# Side-chain swaps in a minibinder against a Nakamurella DUF4440 protein

A histidine on a surface loop, able both to stack against side chains and to form hydrogen bonds, was the most distinctive residue of the site on the target, a DUF4440 domain-containing protein from Nakamurella. The binder was a three-helix minibinder of 69 residues. All structures and binding outcomes described here were computed, and none was measured in an assay.

Target sequence: MIDEDLVRAADDRRTAAMVAGDLVALRELIADDCRYVHSTGVSDTKDSYLATIESGALAYTWIRTAEHVVIPAGDALLVQHEMRAELVLHGVPKPYRSRAVAVWRSSAGGPRLIYFQATALPVDHALPA

Starting binder: SNDTPEQKKARKQLKSIREAYEKKKDRAFLKGKQKEIERKMKIAQKYIDDGASPDKVRNILIEILDLMY

Predicted starting complex, target first:
């Protein structure tokens, strides 16, 4: 049975690692067979997602998540949430807002992200205040 | 050269975006978007060459990135 408190902590660690550019933490948190679907429909593997961060093409200035809904599904736990962020893509700061689902599965070393998918939401004006 | 610091930064950003686009343009997630991305990259290049405001340049670069990511 996957532990909701451990999943919430893992998701907090994931977003902190994204902001820090902490590839070691991200490699630990993301399952090897994970699929990561960005809000535009771009689909990455674990390796291609992390390569984008490692190269500096994608960075995160800050991330905030809210409106979490936790849905058990067998041995996995789905966490639907709203994500707001400032991305930096190729050195260009870009506001970001989505509704997303993160799917977590238990493993010996803690929860692992096995799927992520975002749907783009409107961002008020060019950049959020 | 007569480029401002802002123009130099923007040229580097567009170059990086163009290189990323060329590596991935044949992938399925960009199917149907190539003409629009390429058109906007030409507009971005012209804005930068003409010394357009940093906001105008940033906005067109964001439009390109919204299509790619």
């Amino acid at each position: 049975m996957i532990d909701e408190d451990l999943v919430r902590a893992a998701d907090d660690r994931r977003t902190a690692a994204m902001v820090a550019g902490d590839l070691v933490a991200l490699r630990e948190l993301i399952a090897d067979d994970c699929r990561y679907v960005h809000s535009t429909g771009v689909s990455d593997t674990k390796d291609s997602y992390l390569a984008t961060i490692e190269s500096g093409a994608l960075a995160y200035t800050w991330i905030r998540t809210a409106e979490h809904v936790v849905i058990p599904a067998g041995d996995a736990l789905l966490v639907q949430h709203e994500m707001r962020a400032e991305l930096v893509l190729h050195g260009v700061p870009k506001p970001y807002r989505s509704r997303a689902v993160a799917v977590w599965r238990s493993s010996a070393g803690g929860p692992r992200l096995i799927y992520f998918q975002a749907t783009a939401l409107p961002v008020d004006h060019a950049l959020p205040a | 050269s007569n480029d401002t610091p802002e123009q130099k930064k923007a040229r580097k950003q567009l170059k990086s975006i163009r290189e990323a686009y060329e590596k991935k343009k044949d992938r399925a997630f960009l199917k149907g978007k190539q003409k629009e991305i390429e058109r906007k990259m030409k507009i971005a290049q012209k804005y930068i060459d003409d010394g357009a405001s940093p906001d105008k340049v940033r906005n067109i670069l964001i439009e390109i990135l919204d299509l790619m990511y």

In the starting model, the target's His90 was surrounded by Ser16 and Ile17 of binder helix 1 and the binder's C-terminal Tyr69. Binder Gln13 lay against target Gly91 and Val92, while helix 3 covered target Leu89, Val92 and Lys94. From a binder loop, Phe29 reached Val42 on a separate target strand. All swaps were made in the binder.

## 1. Phe29Val and Asp66Asn

The calculation favored Phe29Val with Asp66Asn over the starting design. The smaller Val29 kept the contact with target Val42 and added Gly41. On helix 3, neutral Asn66 replaced a salt bridge to target Lys94 with a hydrogen bond, and the backbone hydrogen bond of binder Tyr69 moved from target Thr40 to Ser39. The charge pair thus seemed dispensable, though neither swap could be credited alone. The variant became the running best.

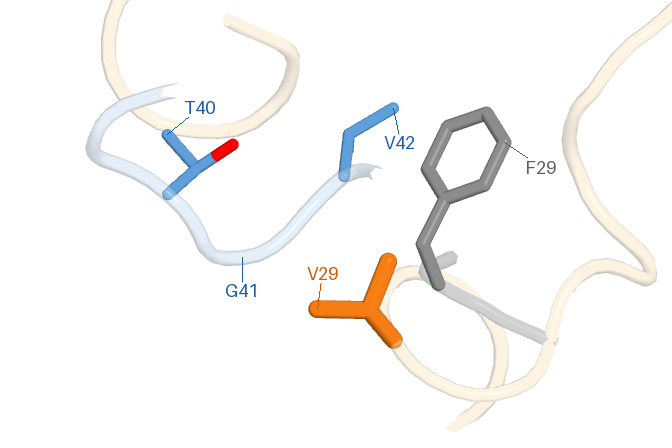
Phe29Val is shown with the old side chain in gray, the new one in orange and target Thr40, Gly41 and Val42 in blue. The close-ups each come from a single predicted structure, whose polar contacts are dashed; a bond that most other predictions lack is treated as absent in the text.

## 2. Leu61Val and Tyr69Gln

Leu61Val with Tyr69Gln scored far below the running best. Leu61, on helix 3, had rested against target Val92, while Tyr69 had touched target Leu89 and hydrogen-bonded to His90. The variant could not be placed reliably, so shorter reach and loss of the aromatic ring were only plausible causes.

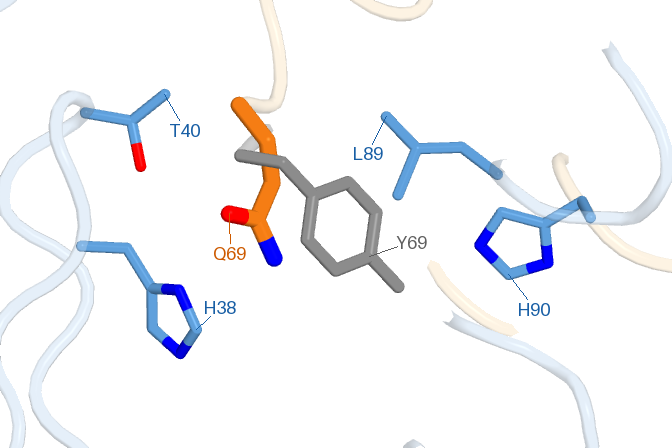
Tyr69Gln is shown with target His38, Thr40, Leu89 and His90.

## 3. Arg27Leu and Lys33Arg

The predicted effect of Arg27Leu with Lys33Arg was positive. Loop position 27 gave up its salt bridge to target Asp44 and kept no stable contact, and binder Tyr69 lost its backbone bond to target Ser39. On helix 2, Lys33 had only grazed target Thr40, whereas Arg33 hydrogen-bonded to its backbone. The longer reach of the guanidinium group may have outweighed the losses, but it was not tested separately. Both swaps were carried forward.

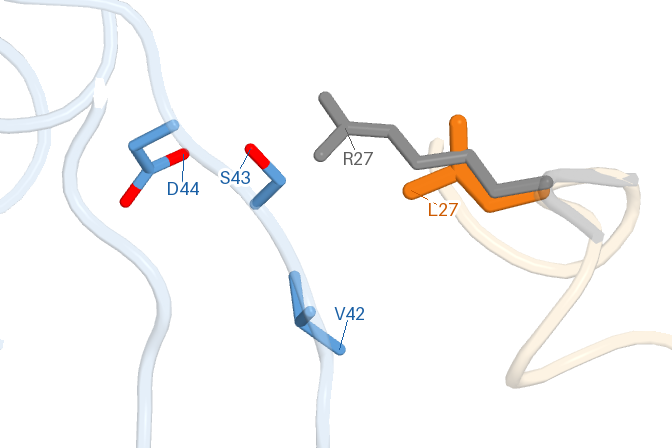
Arg27Leu is shown with target Val42, Ser43 and Asp44.

## 4. Gln13Leu, Ile17His, Val29Asp and Tyr69Lys

With Gln13Leu, Ile17His, Val29Asp and Tyr69Lys, the design was expected to be a much weaker binder. No dependable complex emerged. Leucine could not reproduce the side-chain hydrogen bond from Gln13 to the backbone of target Gly91. The other swaps put polar or charged groups where the binder had covered target Val42, Leu89 and His90, which may also have been costly.

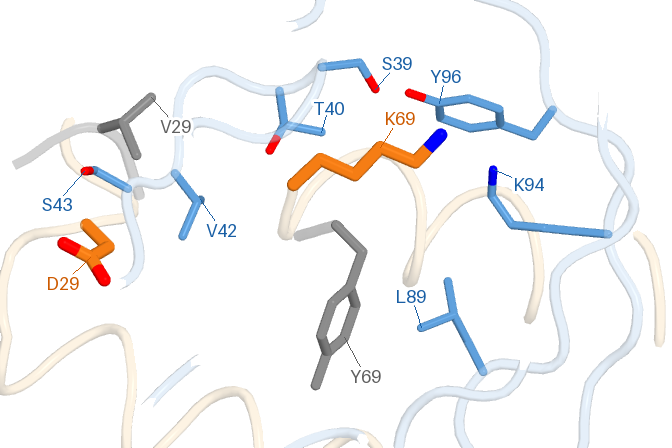
Tyr69Lys and Val29Asp are shown near target Thr40, Val42, Leu89 and Lys94, with the variant overlaid on the earlier pose.

## 5. Ser16Val and Val29Met

The modelled interaction became much weaker with Ser16Val and Val29Met. Val16 still touched target His90 but lacked the hydroxyl that had hydrogen-bonded to it, and Met29 kept target Val42 while losing Gly41. The binder gained contacts with target Thr40, Thr52 and Ala57. However, its Gln13 lost the bond to target Gly91, and its Leu30 and Leu61 left target Val42 and Val92, respectively, suggesting a shift into a poorer fit.

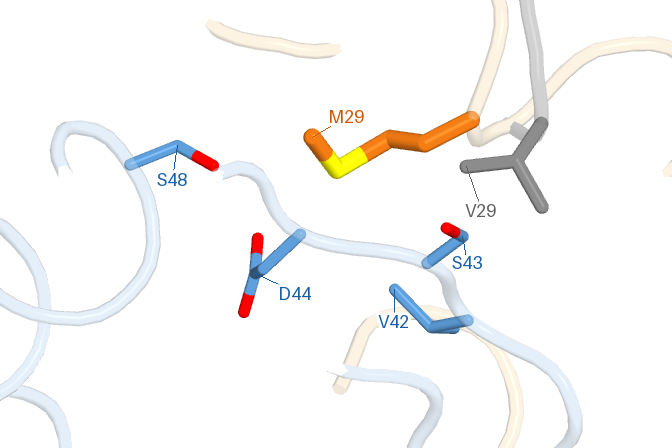
Val29Met is shown with target Val42, Ser43, Asp44 and Ser48, with the old binder overlaid on the new pose.

## 6. Ile17Gln and Tyr69Leu

Ile17Gln with Tyr69Leu was strongly disfavored by the calculation. Both original side chains had lain against target His90, and the variant's position was uncertain. Removing a nonpolar neighbor and a hydrogen-bonding ring together probably dismantled the enclosure around that histidine.

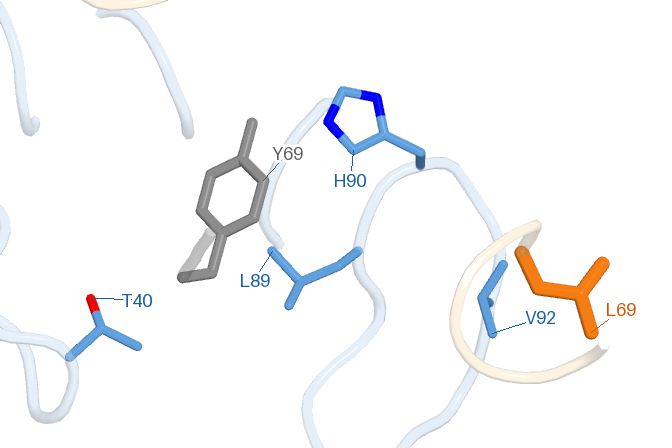
Tyr69Leu is shown with target Thr40, Leu89, His90 and Val92, with the variant overlaid on the earlier pose.

## 7. Glu6Ala, Val29Gln, Lys35Pro and Asn59Lys

The variant carrying Glu6Ala, Val29Gln, Lys35Pro and Asn59Lys scored above the running best. Gln29 stayed against target Val42 and added hydrogen bonds to Asp44 and the Ser43 backbone, as suits a long, neutral amide beside a strand. Binder Ile62, Leu65 and Asn66 gained contacts with target Val92, His90 and Thr40, respectively, while binder Leu30 left Val42.

The other swapped positions, one in each helix, had no lasting target contact before or after. Gln29 was therefore the likeliest contributor, although indirect effects, such as proline reshaping helix 2, could not be excluded. All four swaps were carried forward.

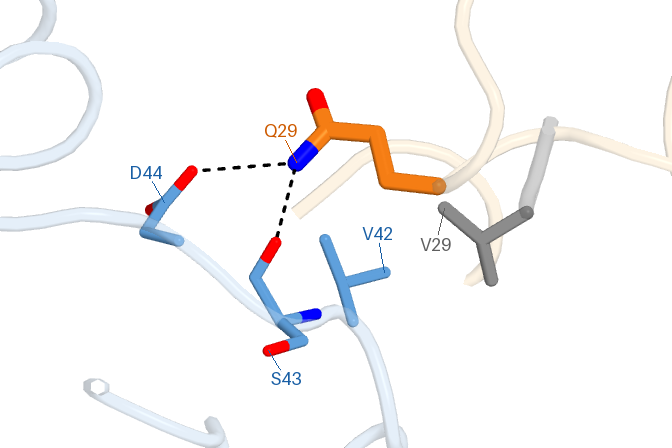
Val29Gln is shown with target Val42, Ser43 and Asp44, with the old binder overlaid on the new pose.

## 8. Gln13Phe and Ile62Tyr

Gln13Phe with Ile62Tyr had a large negative predicted effect. Phe13 covered target Gly91 and Val92 but lost the backbone hydrogen bond. Tyr62 retained target Val92 and Lys94 and added a bond to the Pro93 backbone. Meanwhile, binder Leu61 and Leu65 parted from target Val92 and His90, respectively, suggesting that the bulky rings disturbed the seating of helix 3.

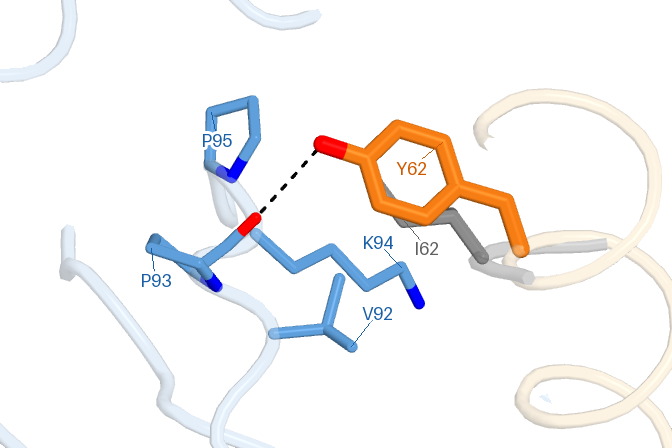
Ile62Tyr is shown with target Val92, Pro93, Lys94 and Pro95.

## 9. Lys9Asn and Ala20Val

Lys9Asn and Ala20Val, both on helix 1, scored below the running best. Position 9 had no stable target contact in either form. Ala20 had just brushed target His90, and Val20 met it more fully, so the contacts did not explain the decline. The lower helix propensity of both new residues was one possible cause.

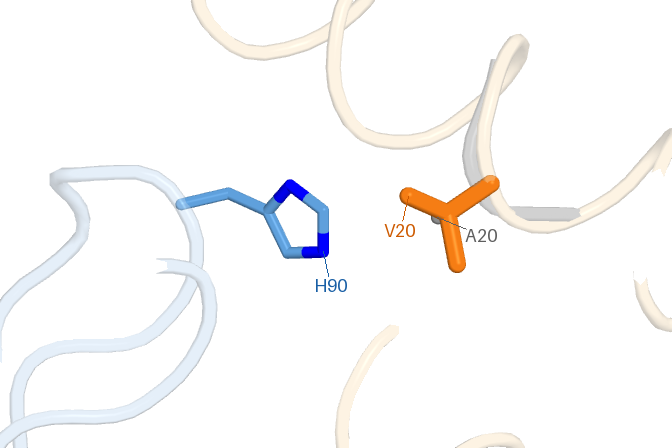
Ala20Val is shown with target His90.

## 10. Leu61Lys and Tyr69Phe

Leu61Lys with Tyr69Phe was expected to give a far weaker binder. In the running best, Tyr69 touched target Thr52, Leu89 and His90, hydrogen-bonded to His90, and bonded through its backbone to Thr40. Phenylalanine kept the ring without the hydroxyl, while lysine put a charge where Leu61 had met target Val92. With no trustworthy model of the complex, either change could have been responsible.

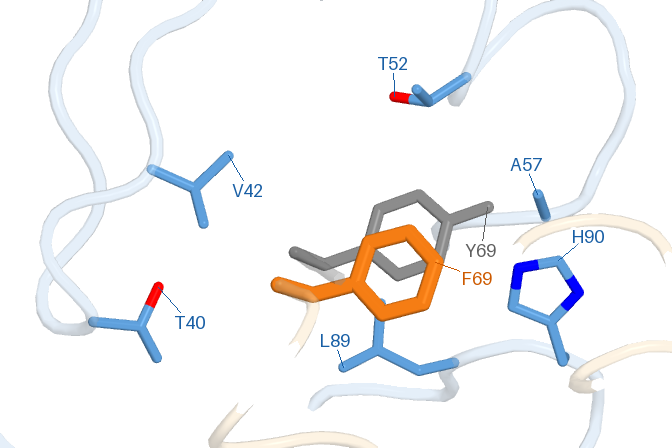
Tyr69Phe is shown with target Thr40, Val42, Thr52, Ala57, Leu89 and His90.

## 11. Gln13Thr, Ala20Gln, Ile62Phe and Tyr69Leu

The calculation strongly disfavored the combination of Gln13Thr, Ala20Gln, Ile62Phe and Tyr69Leu. Its binding geometry was unresolved. Threonine may have been too short to reach target Gly91, and leucine lacked the tyrosine's hydroxyl for target His90. The larger side chains at binder positions 20 and 62 may have added crowding.

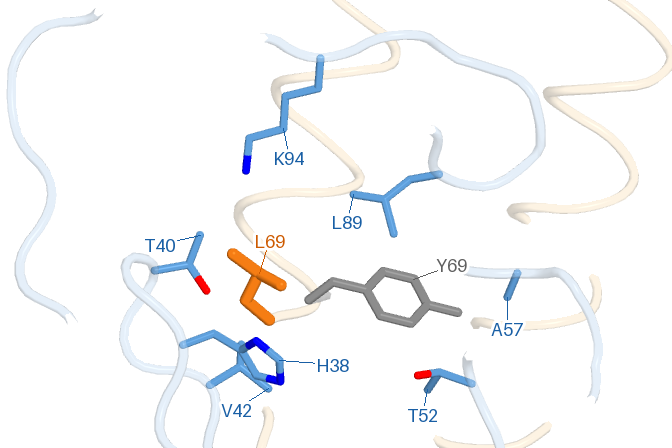
Tyr69Leu is shown near target His38, Thr40, Thr52 and Leu89, with the variant overlaid on the earlier pose.

## 12. Asn66Glu and Tyr69Ile

Asn66Glu with Tyr69Ile made the modelled interaction much weaker. Glu66 restored a salt bridge to target Lys94 but no longer touched Thr40. Ile69 kept only its backbone bond to target Thr40, losing Thr52, Leu89 and His90, and binder Gln29 lost its bond to target Asp44. The charge pair apparently could not compensate for these losses.

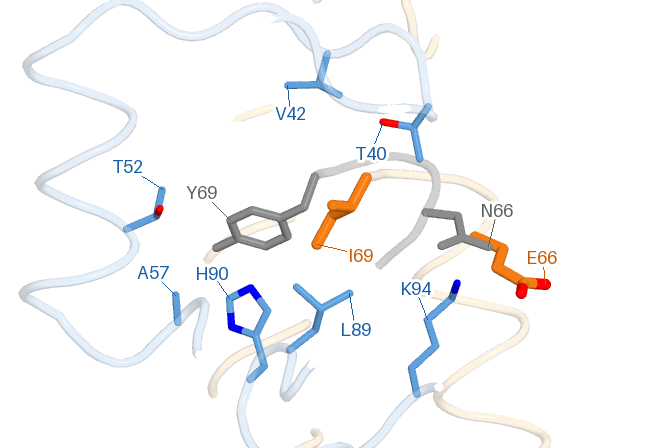
Tyr69Ile and Asn66Glu are shown near target Thr40, Thr52, Leu89, His90 and Lys94.

## 13. Gln13Ser, Leu61Val, Asn66Leu and Tyr69Thr

Together, Gln13Ser, Leu61Val, Asn66Leu and Tyr69Thr scored far below the running best. The variant had no well-defined position on the target. Side chains that had reached target His90, Gly91 and Val92 were shortened, and the amide that had bonded to target Lys94 was removed, probably leaving too little complementary surface.

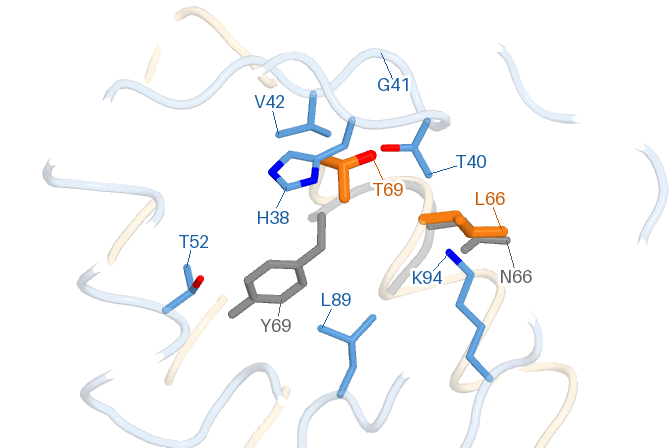
Tyr69Thr and Asn66Leu are shown near target Thr40, Thr52, Leu89 and Lys94, with the variant overlaid on the earlier pose.

## 14. Ile62Glu and Tyr69Leu

For Ile62Glu with Tyr69Leu, the predicted effect was strongly negative. Ile62 had rested on target Val92 and Lys94. Glutamate could in principle pair with that lysine, but no reliable arrangement was found. Loss of nonpolar cover over Val92, loss of the tyrosine's contacts, or both may have accounted for the result.

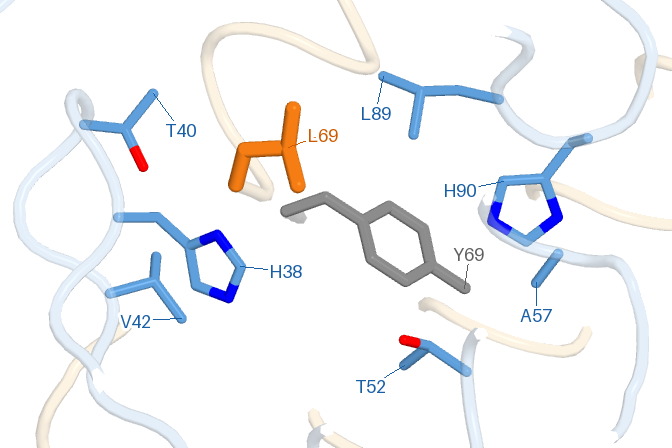
Tyr69Leu is shown near target His38, Thr40, Thr52, Leu89 and His90.

## 15. Gln13Arg and Ser16Leu

A much weaker binder was expected from Gln13Arg with Ser16Leu. Arg13 preserved the bond to the target's Gly91 backbone and the contact with Val92. Leu16 touched target His90 without hydrogen-bonding to it, and binder Leu65 lost contact with that histidine. As in trial 5, this pointed to the serine hydroxyl, although a cost from arginine remained possible.

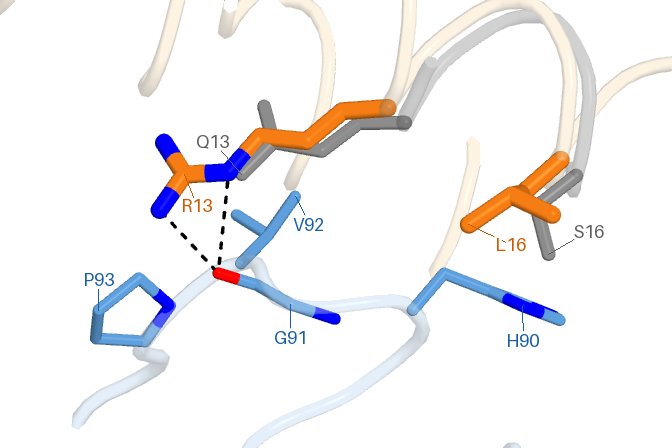
Gln13Arg and Ser16Leu are shown with target His90, Gly91, Val92 and Pro93.

## 16. Ser16Asn and Tyr69Leu

Ser16Asn with Tyr69Leu was heavily disfavored by the calculation. Although polar, Asn16 only skimmed target His90, and Leu69 retained just the backbone bond to target Thr40. Binder Gln29 also lost its bond to target Asp44. The likeliest explanation was that neither swapped position still hydrogen-bonded to the histidine.

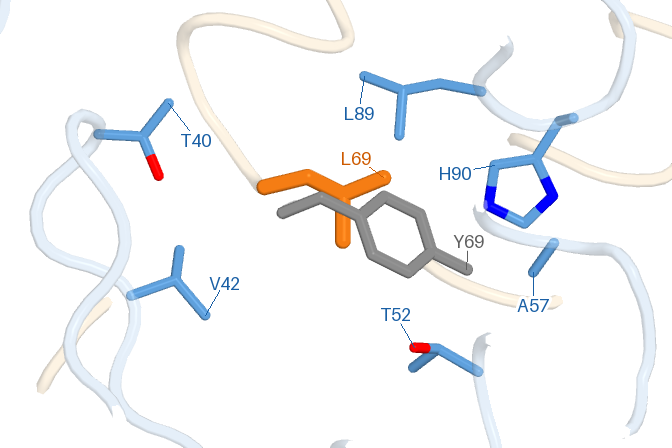
Tyr69Leu is shown with target Thr40, Val42, Thr52, Ala57, Leu89 and His90.

## Best design and target preferences

The design from trial 7 was the best overall, scoring far above the start with a confidently predicted interface. Its net swaps were Glu6Ala, Arg27Leu, Phe29Gln, Lys33Arg, Lys35Pro, Asn59Lys and Asp66Asn.

Final binder: SNDTPAQKKARKQLKSIREAYEKKKDLAQLKGRQPEIERKMKIAQKYIDDGASPDKVRKILIEILNLMY

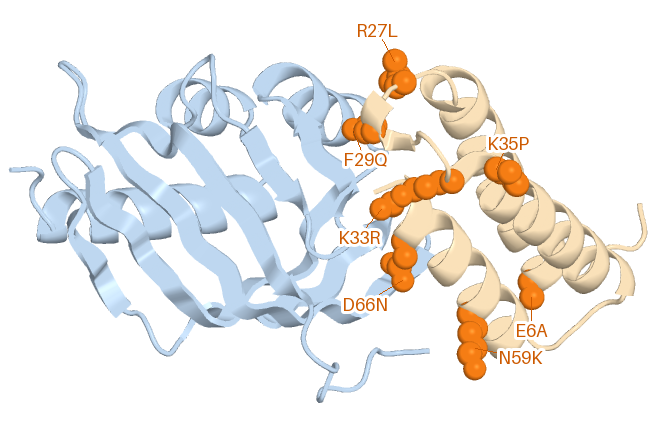
The final complex is shown with the target in pale blue, the binder in pale orange and side chains that differ from the start as orange spheres.

Because every trial combined swaps, preferences at single positions remained inferences. The predictions favored enclosing target His90 with a small hydroxyl at binder position 16, a nonpolar side chain at 17 and tyrosine at 69. They also favored glutamine at binder position 13 for the target's Gly91 backbone, and aliphatic binder residues Leu61, Ile62 and Leu65 over target Leu89, Val92 and Lys94.

Around this core, the predictions favored hydrogen-bonding side chains on the binder: Gln29 for target Ser43 and Asp44, Arg33 for the target's Thr40 backbone, and Asn66 for target Lys94. Salt bridges to target Asp44 and Lys94 appeared unnecessary.

Every variant that replaced binder Tyr69, Ser16 or Gln13 was strongly disfavored, making those the first swaps to avoid. The calculations also went against variants with a shorter or charged residue at binder position 61, an aromatic or acidic one at 62, or aspartate or methionine at 29.